Biochemist: The target is UPF0102 protein Cag_1992 from Chlorobium chlorochromatii: MNPPNSTCELGRQGEALAATYLQNEGYQILERNYRFRHNEIDLIALDGSTLCFVEVKARLSNKAGSPLDAVTVAKQREIIRAAQAYLTFSGQECDCRFDVIGVNVHAMHEARISSFTIEHIKDAFWVEQ

The starting binder is this antibody Fv: VH: QVQLVQSGAEVKKPGASVKVSCKASGYTFTYSVINWMRQAPGQGLEWMGWILNLGGRTKYADKFQGRVTFTLDTSISTAYMELSRLRSDDTAVYYCARPKPFFAGALVYWGQGTLVTVSS VL: DVVMTQSPLSLPVTLGQPASISCRSSQSLLRSNGRNNLHWYLQKPGQSPQLLIYKVSNRASGVPDRFSGSGSGTDFTLKISRVEAEDVGVYYCMQKKDGVYTFGQGTKLEIK

Co-folded model of the target and the binder:
Amino acid sequence: MNPPNSTCELGRQGEALAATYLQNEGYQILERNYRFRHNEIDLIALDGSTLCFVEVKARLSNKAGSPLDAVTVAKQREIIRAAQAYLTFSGQECDCRFDVIGVNVHAMHEARISSFTIEHIKDAFWVEQ
Amino acid sequence: QVQLVQSGAEVKKPGASVKVSCKASGYTFTYSVINWMRQAPGQGLEWMGWILNLGGRTKYADKFQGRVTFTLDTSISTAYMELSRLRSDDTAVYYCARPKPFFAGALVYWGQGTLVTVSS
Amino acid sequence: DVVMTQSPLSLPVTLGQPASISCRSSQSLLRSNGRNNLHWYLQKPGQSPQLLIYKVSNRASGVPDRFSGSGSGTDFTLKISRVEAEDVGVYYCMQKKDGVYTFGQGTKLEIK
């Protein structure tokens, strides 16, 4: 019952809520916390025939701005590198996109998120070519 | 060296069914999406739907819902399109095609086309 | 449903002259990332369609730099700076939204 790392626990709870949100929206979750070297993708999911690489940002609801603003250009490049590795190792040749999900936390109960809203930005960023 | 090779031309009578094959080579046939289009003589391209090799998931364009069925045989890397209750206006060249990652849904690789002629 | 409308449908062009093809969508194709998922295809006589330009302005491999694309939202343009004999064929715009693909009617380019 000891939450010694509340930022890490908030992020972990936010990712679980985002996964449930995506499943309720008809997505199929393929991976959670996919890692390639020091790069990580929070969720990999299918939206119909489109492979979605998802970054999740859990935050207190009093913070301003879009959840996309919290995903720096450097972070975007890291996610893209991990996505390219995923595609290479899996041999997948399908359409893909990069999404950001903001989990806006309104209330906590015993260190657990008890009230929240979801902001889902589809096609939030892209591979520049 | 990615290739999509389709079955040969077909001649059918009204009311029959046709099954066109699309064999993929030059890549791993996993999470691959095959789209089907057709083109009537002298007319434009028309999207019919897609099939995903993961679990055989499909989407059909509304116009073809109930008459078209997409299937897969993953053991031979082949997708199939079957169109039933054929009419003379189903005379067309049928194409399979698939996207490539990071091309934003663009259909990059196309089969050579299969002419289906429906005549009395 | 998104409807894609091309103009002109027939485009006779003198060899060496520029050509321009318009594509309009019934709904905005603009995504949150500022990009538009709008693509152009060329179908040469007797051939399958081939990708010419993807994401409005990116030339596919092997496509000459005399081809360019532009536009955003609902209005898109394909331009050929100097038409050559090998450019003869039918040009299609295409969009993908919510797993649904829609083609324009096609523009037949001919040398007059």

Where do they meet?

Structural biologist: Mainly at target loops around Ser49, Glu93 and Asp123, with neighbouring strands and a helix. Every structure and outcome here is computed, and none is confirmed by experiment. Numbering is sequential along each chain. I label binder residues heavy-chain or light-chain; all others are the target's. Each step is compared with the template, the best design so far.

Biochemist: Might heavy-chain T30R + light-chain N33Y be expected to bind more poorly?

Structural biologist: No; binding should be similar. Heavy-chain position 30 only grazes the target either way. In CDR-L1, tyrosine trades hydrogen bonds with the Asp123 backbone for one to Ser66 and contact with Leu68, perhaps an even exchange.

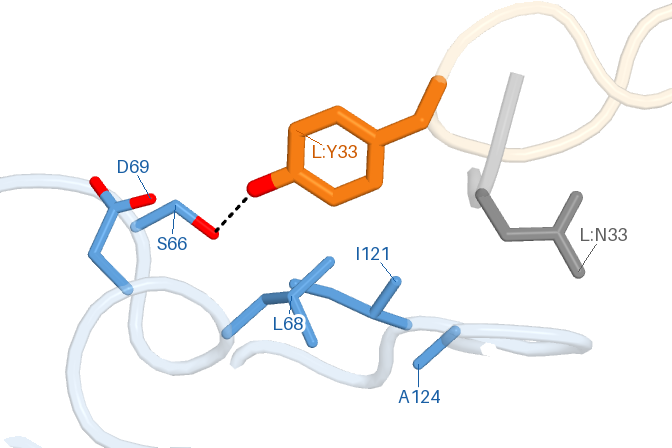
Light-chain N33Y near Ser66 and Leu68, with the old binder overlaid on the new pose, the old side chain gray, the new orange and target residues blue. Dashes in these pictures mark polar contacts in a single prediction; the text follows the consensus of the predictions, so the two can differ.

Biochemist: Tell me whether heavy-chain F102L + A104S affects binding.

Structural biologist: It seems to: predicted binding weakens sharply. In CDR-H3, heavy-chain Phe102 nestles among Gln84, Leu87, Cys96, Phe98, Trp126 and Val127, while heavy-chain Ala104 is peripheral. Leucine may underfill that largely hydrophobic pocket, but the variant cannot be placed reliably.

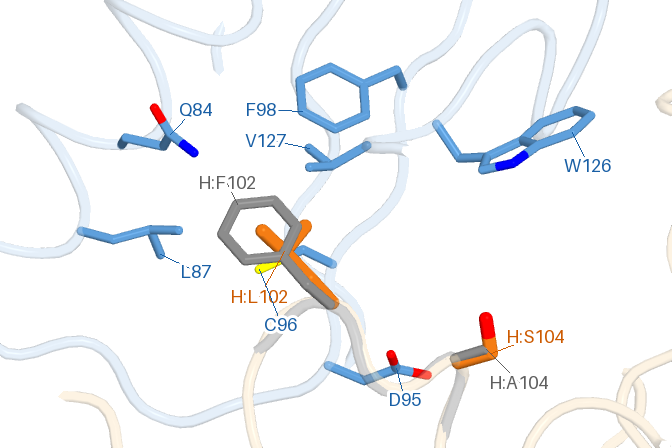
Heavy-chain F102L + A104S with Leu87, Asp95, Phe98 and Trp126.

Biochemist: I only have budget for improvements. Does heavy-chain Y31K + light-chain N33S qualify?

Structural biologist: It qualifies; predicted binding goes up, and this becomes the template. The CDR-H1 lysine still touches Gln92, with its backbone now bonding to that of Glu93. The CDR-L1 serine keeps the backbone pairing with Asp123 and also bonds to its side chain. Either mutation could be responsible.

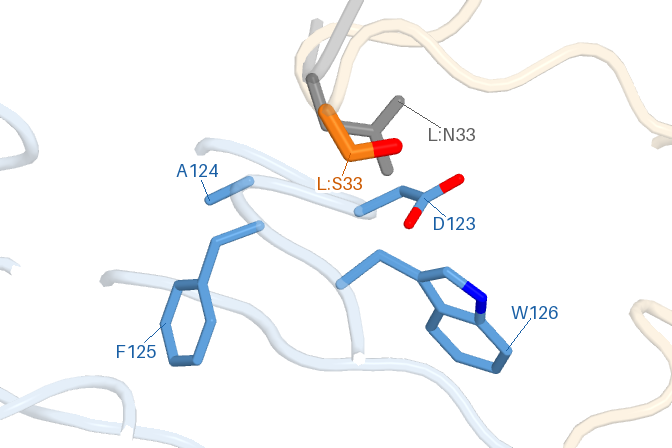
Light-chain N33S beside Asp123 and Phe125.

Biochemist: Would heavy-chain P99N + light-chain K55F strengthen the grip?

Structural biologist: No, modelled binding stays roughly where it was. Both positions go from glancing to closer contact, the CDR-H3 asparagine with Cys94 and Asp95, the CDR-L2 phenylalanine with Trp126. Polar contacts lost at Asp123 may offset that.

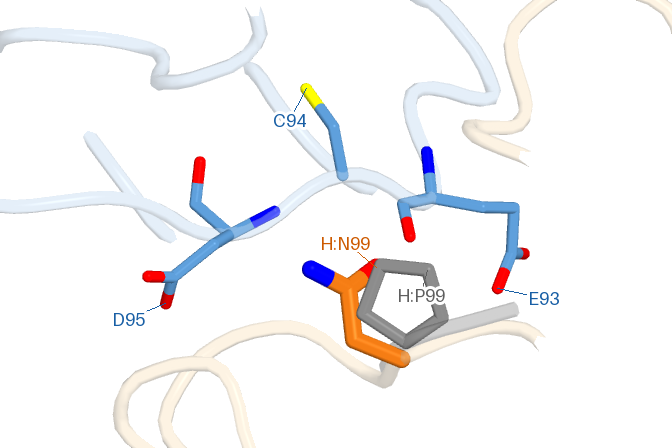
Heavy-chain P99N beside Glu93, Cys94 and Asp95.

Biochemist: Might heavy-chain P101N bind more poorly?

Structural biologist: Yes, much poorer binding is expected. The proline rests against Leu87 and Glu93, and its ring may hold CDR-H3 in shape for the adjacent phenylalanine. With no dependable pose for the variant, that remains an inference.

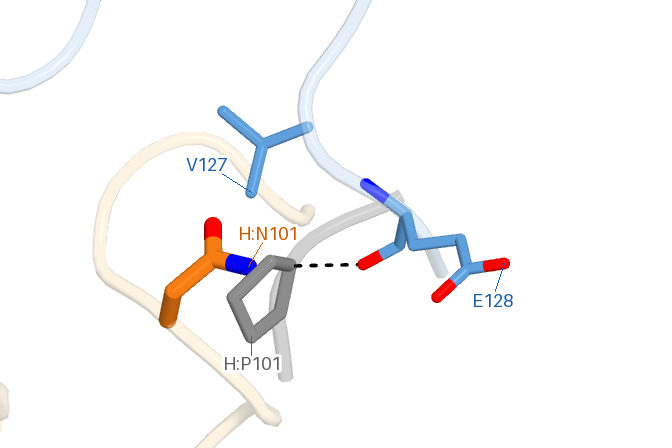
Heavy-chain P101N near Val127 and Glu128, with the old binder overlaid on the new pose.

Biochemist: Does heavy-chain T28Q + light-chain R31H affect binding?

Structural biologist: It doesn't appear to in the prediction. Heavy-chain position 28 stays at the fringe. In CDR-L1, histidine replaces the salt bridge to Asp123 with a hydrogen bond, which may serve about as well.

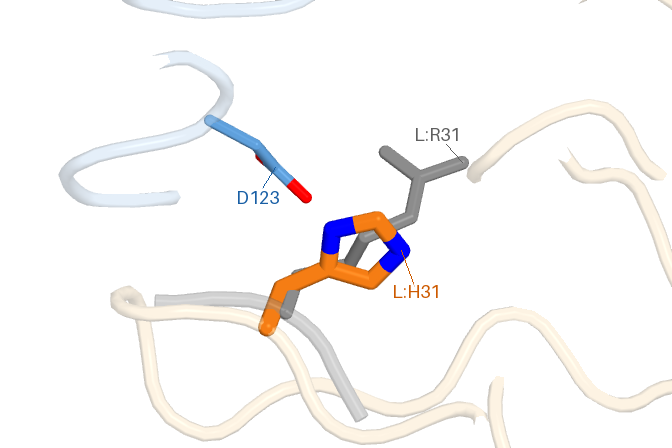
Light-chain R31H beside Asp123.

Biochemist: Does heavy-chain R57Y earn a place in my budget?

Structural biologist: It doesn't; computed binding goes down. The CDR-H2 arginine donates a hydrogen bond to the Gly26 backbone. Tyrosine lies against Gly48 instead, apparently a poor substitute, and light-chain Arg31 also loses its salt bridge.

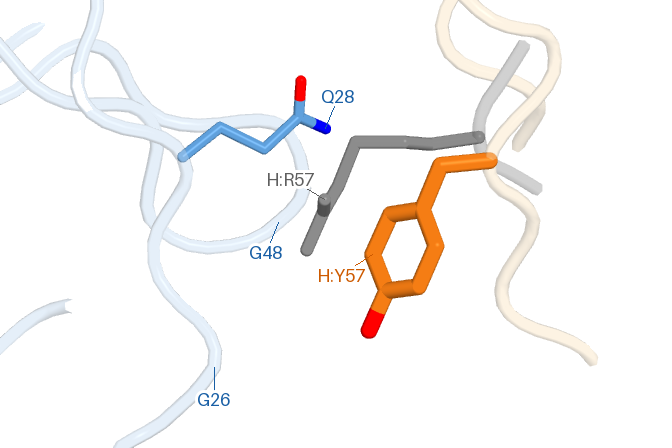
Heavy-chain R57Y with Gly26, Gln28 and Gly48.

Biochemist: Would heavy-chain A104S + light-chain G99N tighten the hold?

Structural biologist: Yes, it is predicted to strengthen binding, and both mutations join the template. In CDR-L3, glycine makes no lasting contact, whereas asparagine hydrogen-bonds to Ser49, Thr50 and the Asp47 backbone. Heavy-chain position 104 still only brushes Asp95 and Trp126. The new bonds are a plausible cause, though the mutations aren't separated.

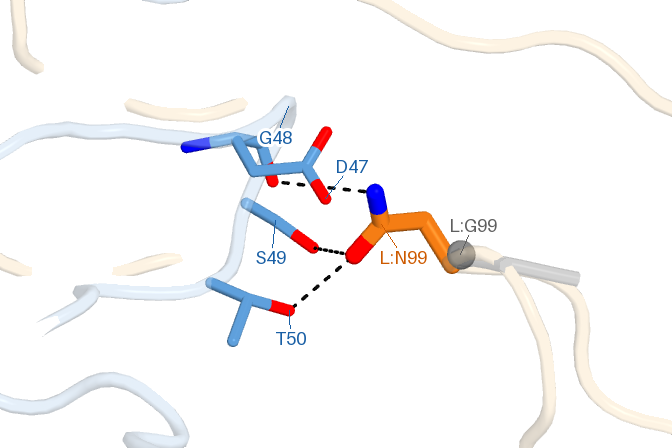
Light-chain G99N with Asp47, Ser49 and Thr50.

Biochemist: Might heavy-chain L52N be expected to bind more poorly?

Structural biologist: No; it should bind better, and it is carried forward. This CDR-H2 position gives up hydrophobic contact with Leu46 for a hydrogen bond to the Gly48 backbone. Glycine leaves its backbone accessible, which probably suits a small polar partner.

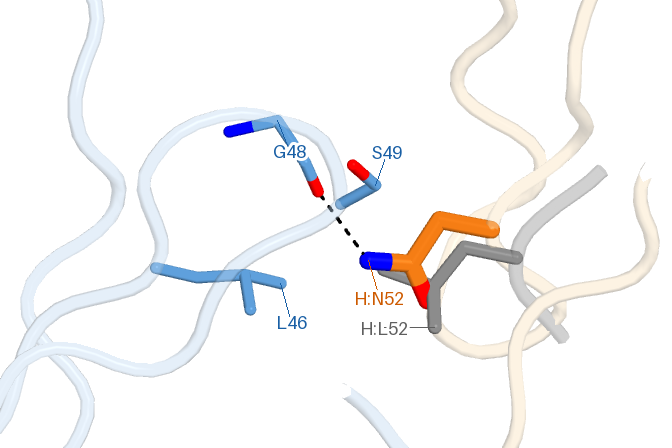
Heavy-chain L52N beside Leu46 and Gly48.

Biochemist: Tell me whether heavy-chain W50T + light-chain R35L affects binding.

Structural biologist: It seems to: modelled binding weakens. In CDR-H2, tryptophan covers Gly48 and Ser49, while threonine reaches only Ser49. In CDR-L1, leucine keeps Trp126 and gains Gln129, but forfeits arginine's salt bridge to Asp123 and hydrogen bond to the Cys96 backbone. Both losses could contribute.

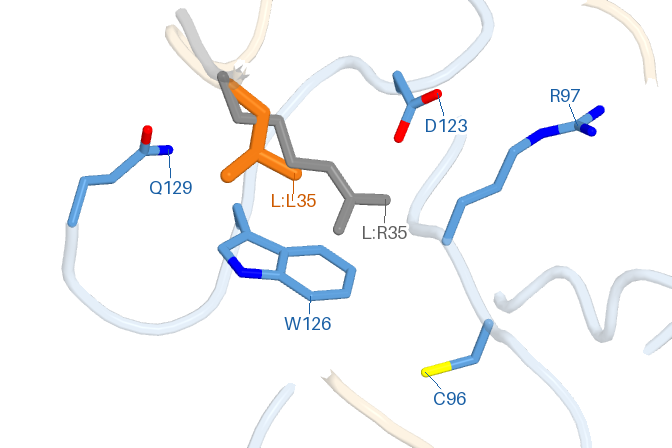
Light-chain R35L with Cys96, Asp123, Trp126 and Gln129.

Biochemist: Does light-chain R35W alone qualify as an improvement?

Structural biologist: It doesn't; predicted binding drops. Tryptophan lies against Trp126 and Gln129 but loses the links to Asp123 and Cys96. This single mutation suggests that bulk cannot replace arginine's charge and hydrogen bonding.

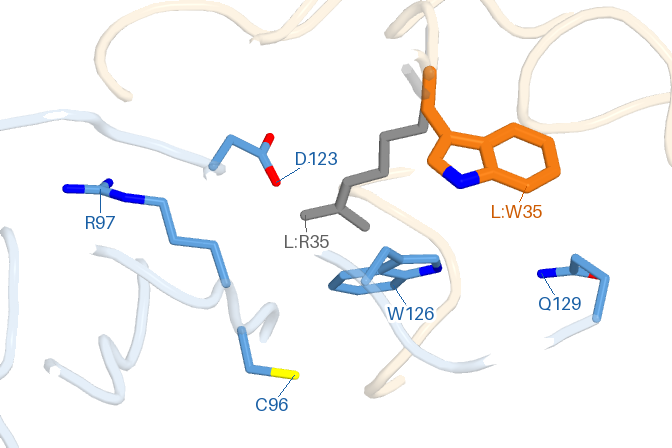
Light-chain R35W with Asp123, Trp126 and Gln129.

Biochemist: Would light-chain K96T strengthen the grip?

Structural biologist: No, it should weaken it slightly. The CDR-L3 lysine bonds to Thr50 and pairs with the charge of Asp95; the shorter threonine holds neither. New heavy-chain contacts with Glu93 and Ser49 may cushion the loss.

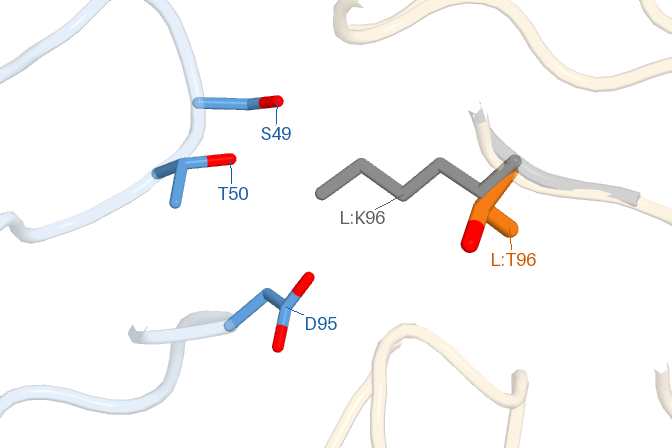
Light-chain K96T near Thr50 and Asp95.

Biochemist: Might heavy-chain V33T + light-chain R31K bind less well?

Structural biologist: Yes, poorer binding is expected. In CDR-H1, the more polar threonine keeps valine's contact with Ser49 but loses Cys94. In CDR-L1, lysine touches Asp123 without arginine's salt bridge, so equal charge need not give equal geometry. Either change could matter.

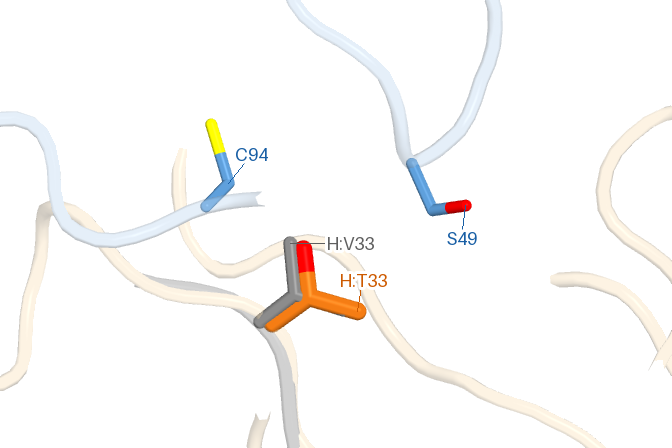
Heavy-chain V33T with Ser49 and Cys94.

Biochemist: Tell me whether light-chain N99H changes binding.

Structural biologist: It isn't predicted to. Histidine bonds to and rests against Asp47, dropping asparagine's bonds to Ser49 and Thr50. Perhaps engaging Asp47 is enough, or added packing compensates. The template keeps asparagine.

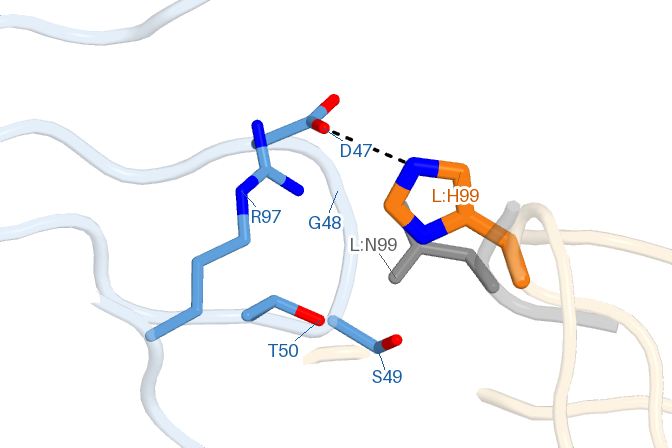
Light-chain N99H with Asp47, Ser49 and Thr50.

Biochemist: Is heavy-chain N52A + S104G worth my budget?

Structural biologist: It isn't; computed binding falls steeply. Alanine cannot make asparagine's bond to Gly48, and glycine, replacing a serine that hardly meets the target, may loosen CDR-H3. CDR-H1 contacts slip too, but the contacts don't fully explain so large a fall.

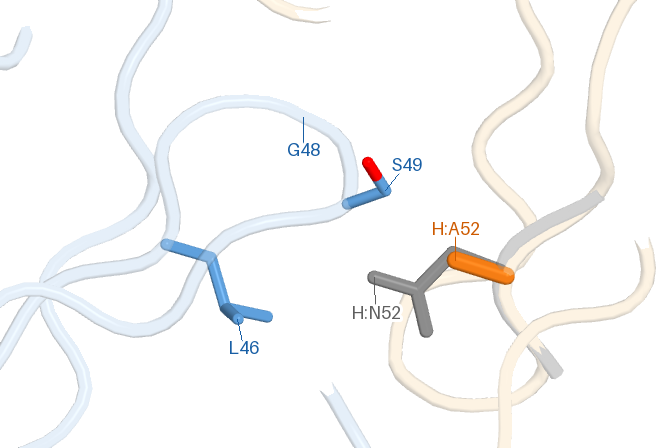
Heavy-chain N52A beside Leu46, Gly48 and Ser49.

Biochemist: Would heavy-chain Y27R + light-chain N99K strengthen binding?

Structural biologist: No, it weakens the predicted grip. The CDR-H1 arginine turns a faint contact with Glu93 into a salt bridge, and lysine forms another with Asp47. Asparagine's hydrogen bonds disappear, however, and the new charge pairs may not repay the cost of shedding water.

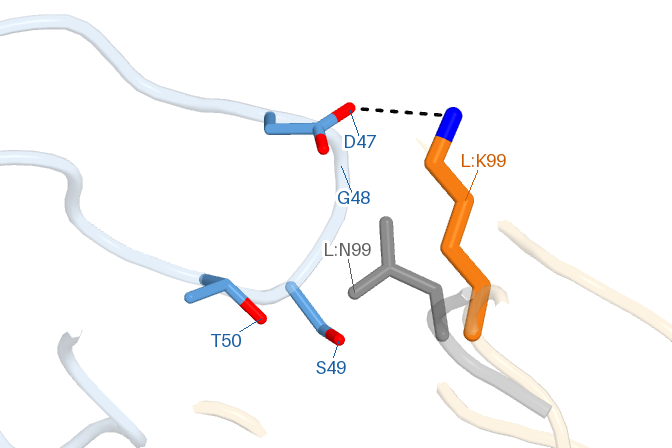
Light-chain N99K with Asp47, Ser49 and Thr50.

Biochemist: Might light-chain S32N + K96H be expected to bind more poorly?

Structural biologist: No; binding should be similar. In CDR-L1, asparagine reaches Ile121 and bonds to the Lys122 backbone, where serine only skims. Histidine loses Thr50 and the salt bridge but hydrogen-bonds to Asp95, so the changes may balance.

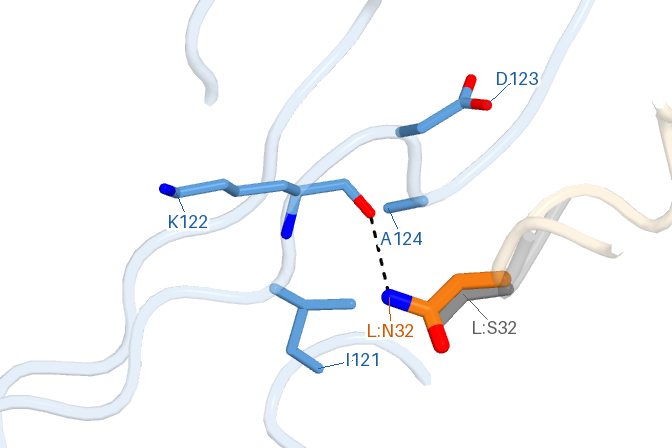
Light-chain S32N beside Ile121 and Lys122.

Biochemist: Does light-chain S33Q + R35I affect binding?

Structural biologist: It seems to: modelled binding is far weaker. Glutamine abandons serine's hydrogen bonds with Asp123 for contact with Leu68, Ile121 and Ala124. Isoleucine loses arginine's salt bridge and its bond to Cys96. CDR-L1 probably suffers from losing both anchors together.

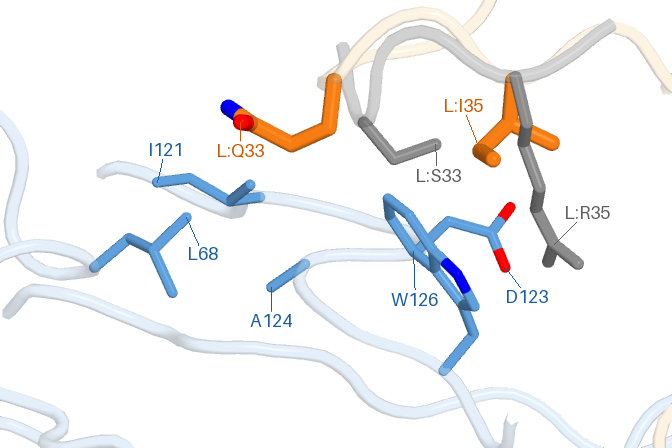
Light-chain S33Q + R35I near Leu68, Asp123 and Trp126, with the old binder overlaid on the new pose.

Biochemist: Does heavy-chain R57H + light-chain R31W qualify for the budget?

Structural biologist: It doesn't; predicted binding dips slightly. Histidine loses the bond to Gly26 and merely brushes Gln28. Tryptophan exchanges the Asp123 salt bridge for packing against Lys122 and Asp123, which may partly compensate.

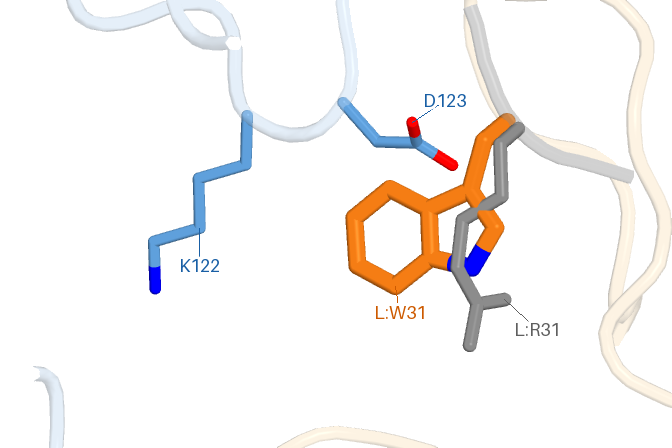
Light-chain R31W beside Lys122 and Asp123.

Biochemist: Which design comes out best overall?

Structural biologist: The one carrying heavy-chain Y31K + L52N + A104S and light-chain N33S + G99N. It is predicted to bind far better than the start, with a confidently modelled interface.

Its sequence is: VH: QVQLVQSGAEVKKPGASVKVSCKASGYTFTKSVINWMRQAPGQGLEWMGWINNLGGRTKYADKFQGRVTFTLDTSISTAYMELSRLRSDDTAVYYCARPKPFFSGALVYWGQGTLVTVSS VL: DVVMTQSPLSLPVTLGQPASISCRSSQSLLRSSGRNNLHWYLQKPGQSPQLLIYKVSNRASGVPDRFSGSGSGTDFTLKISRVEAEDVGVYYCMQKKDNVYTFGQGTKLEIK

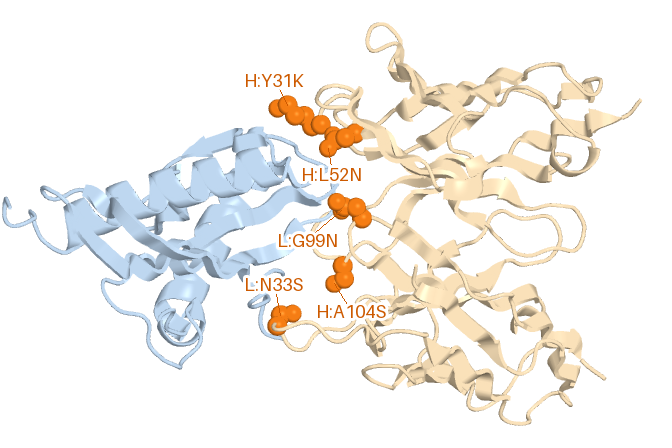
The whole final complex, with the target pale blue, the binder pale orange and side chains that differ from the start as orange spheres.

Biochemist: So what does this target want from a binder?

Structural biologist: The predictions favor a hydrophobic centre ringed by well-placed polar groups. Heavy-chain Phe102 fills the pocket around Leu87, Phe98 and Trp126, beside the rigid heavy-chain Pro101. Heavy-chain Val33 and heavy-chain Trp50 supply packing around Ser49, while heavy-chain Lys31 pairs with the Glu93 backbone.

At the Asp47 to Thr50 turn, they favor neutral hydrogen bonders: asparagine at heavy-chain 52, and asparagine or histidine at light-chain 99. Around Asp123, they favor serine at light-chain 33, arginine at light-chain 35, and arginine or possibly histidine at light-chain 31. Long, basic heavy-chain Arg57 and light-chain Lys96 reach Gly26 and Asp95 respectively.

They argue against disturbing the proline and phenylalanine pair, replacing light-chain Arg35 with a hydrophobic residue, or assuming that an extra salt bridge will help.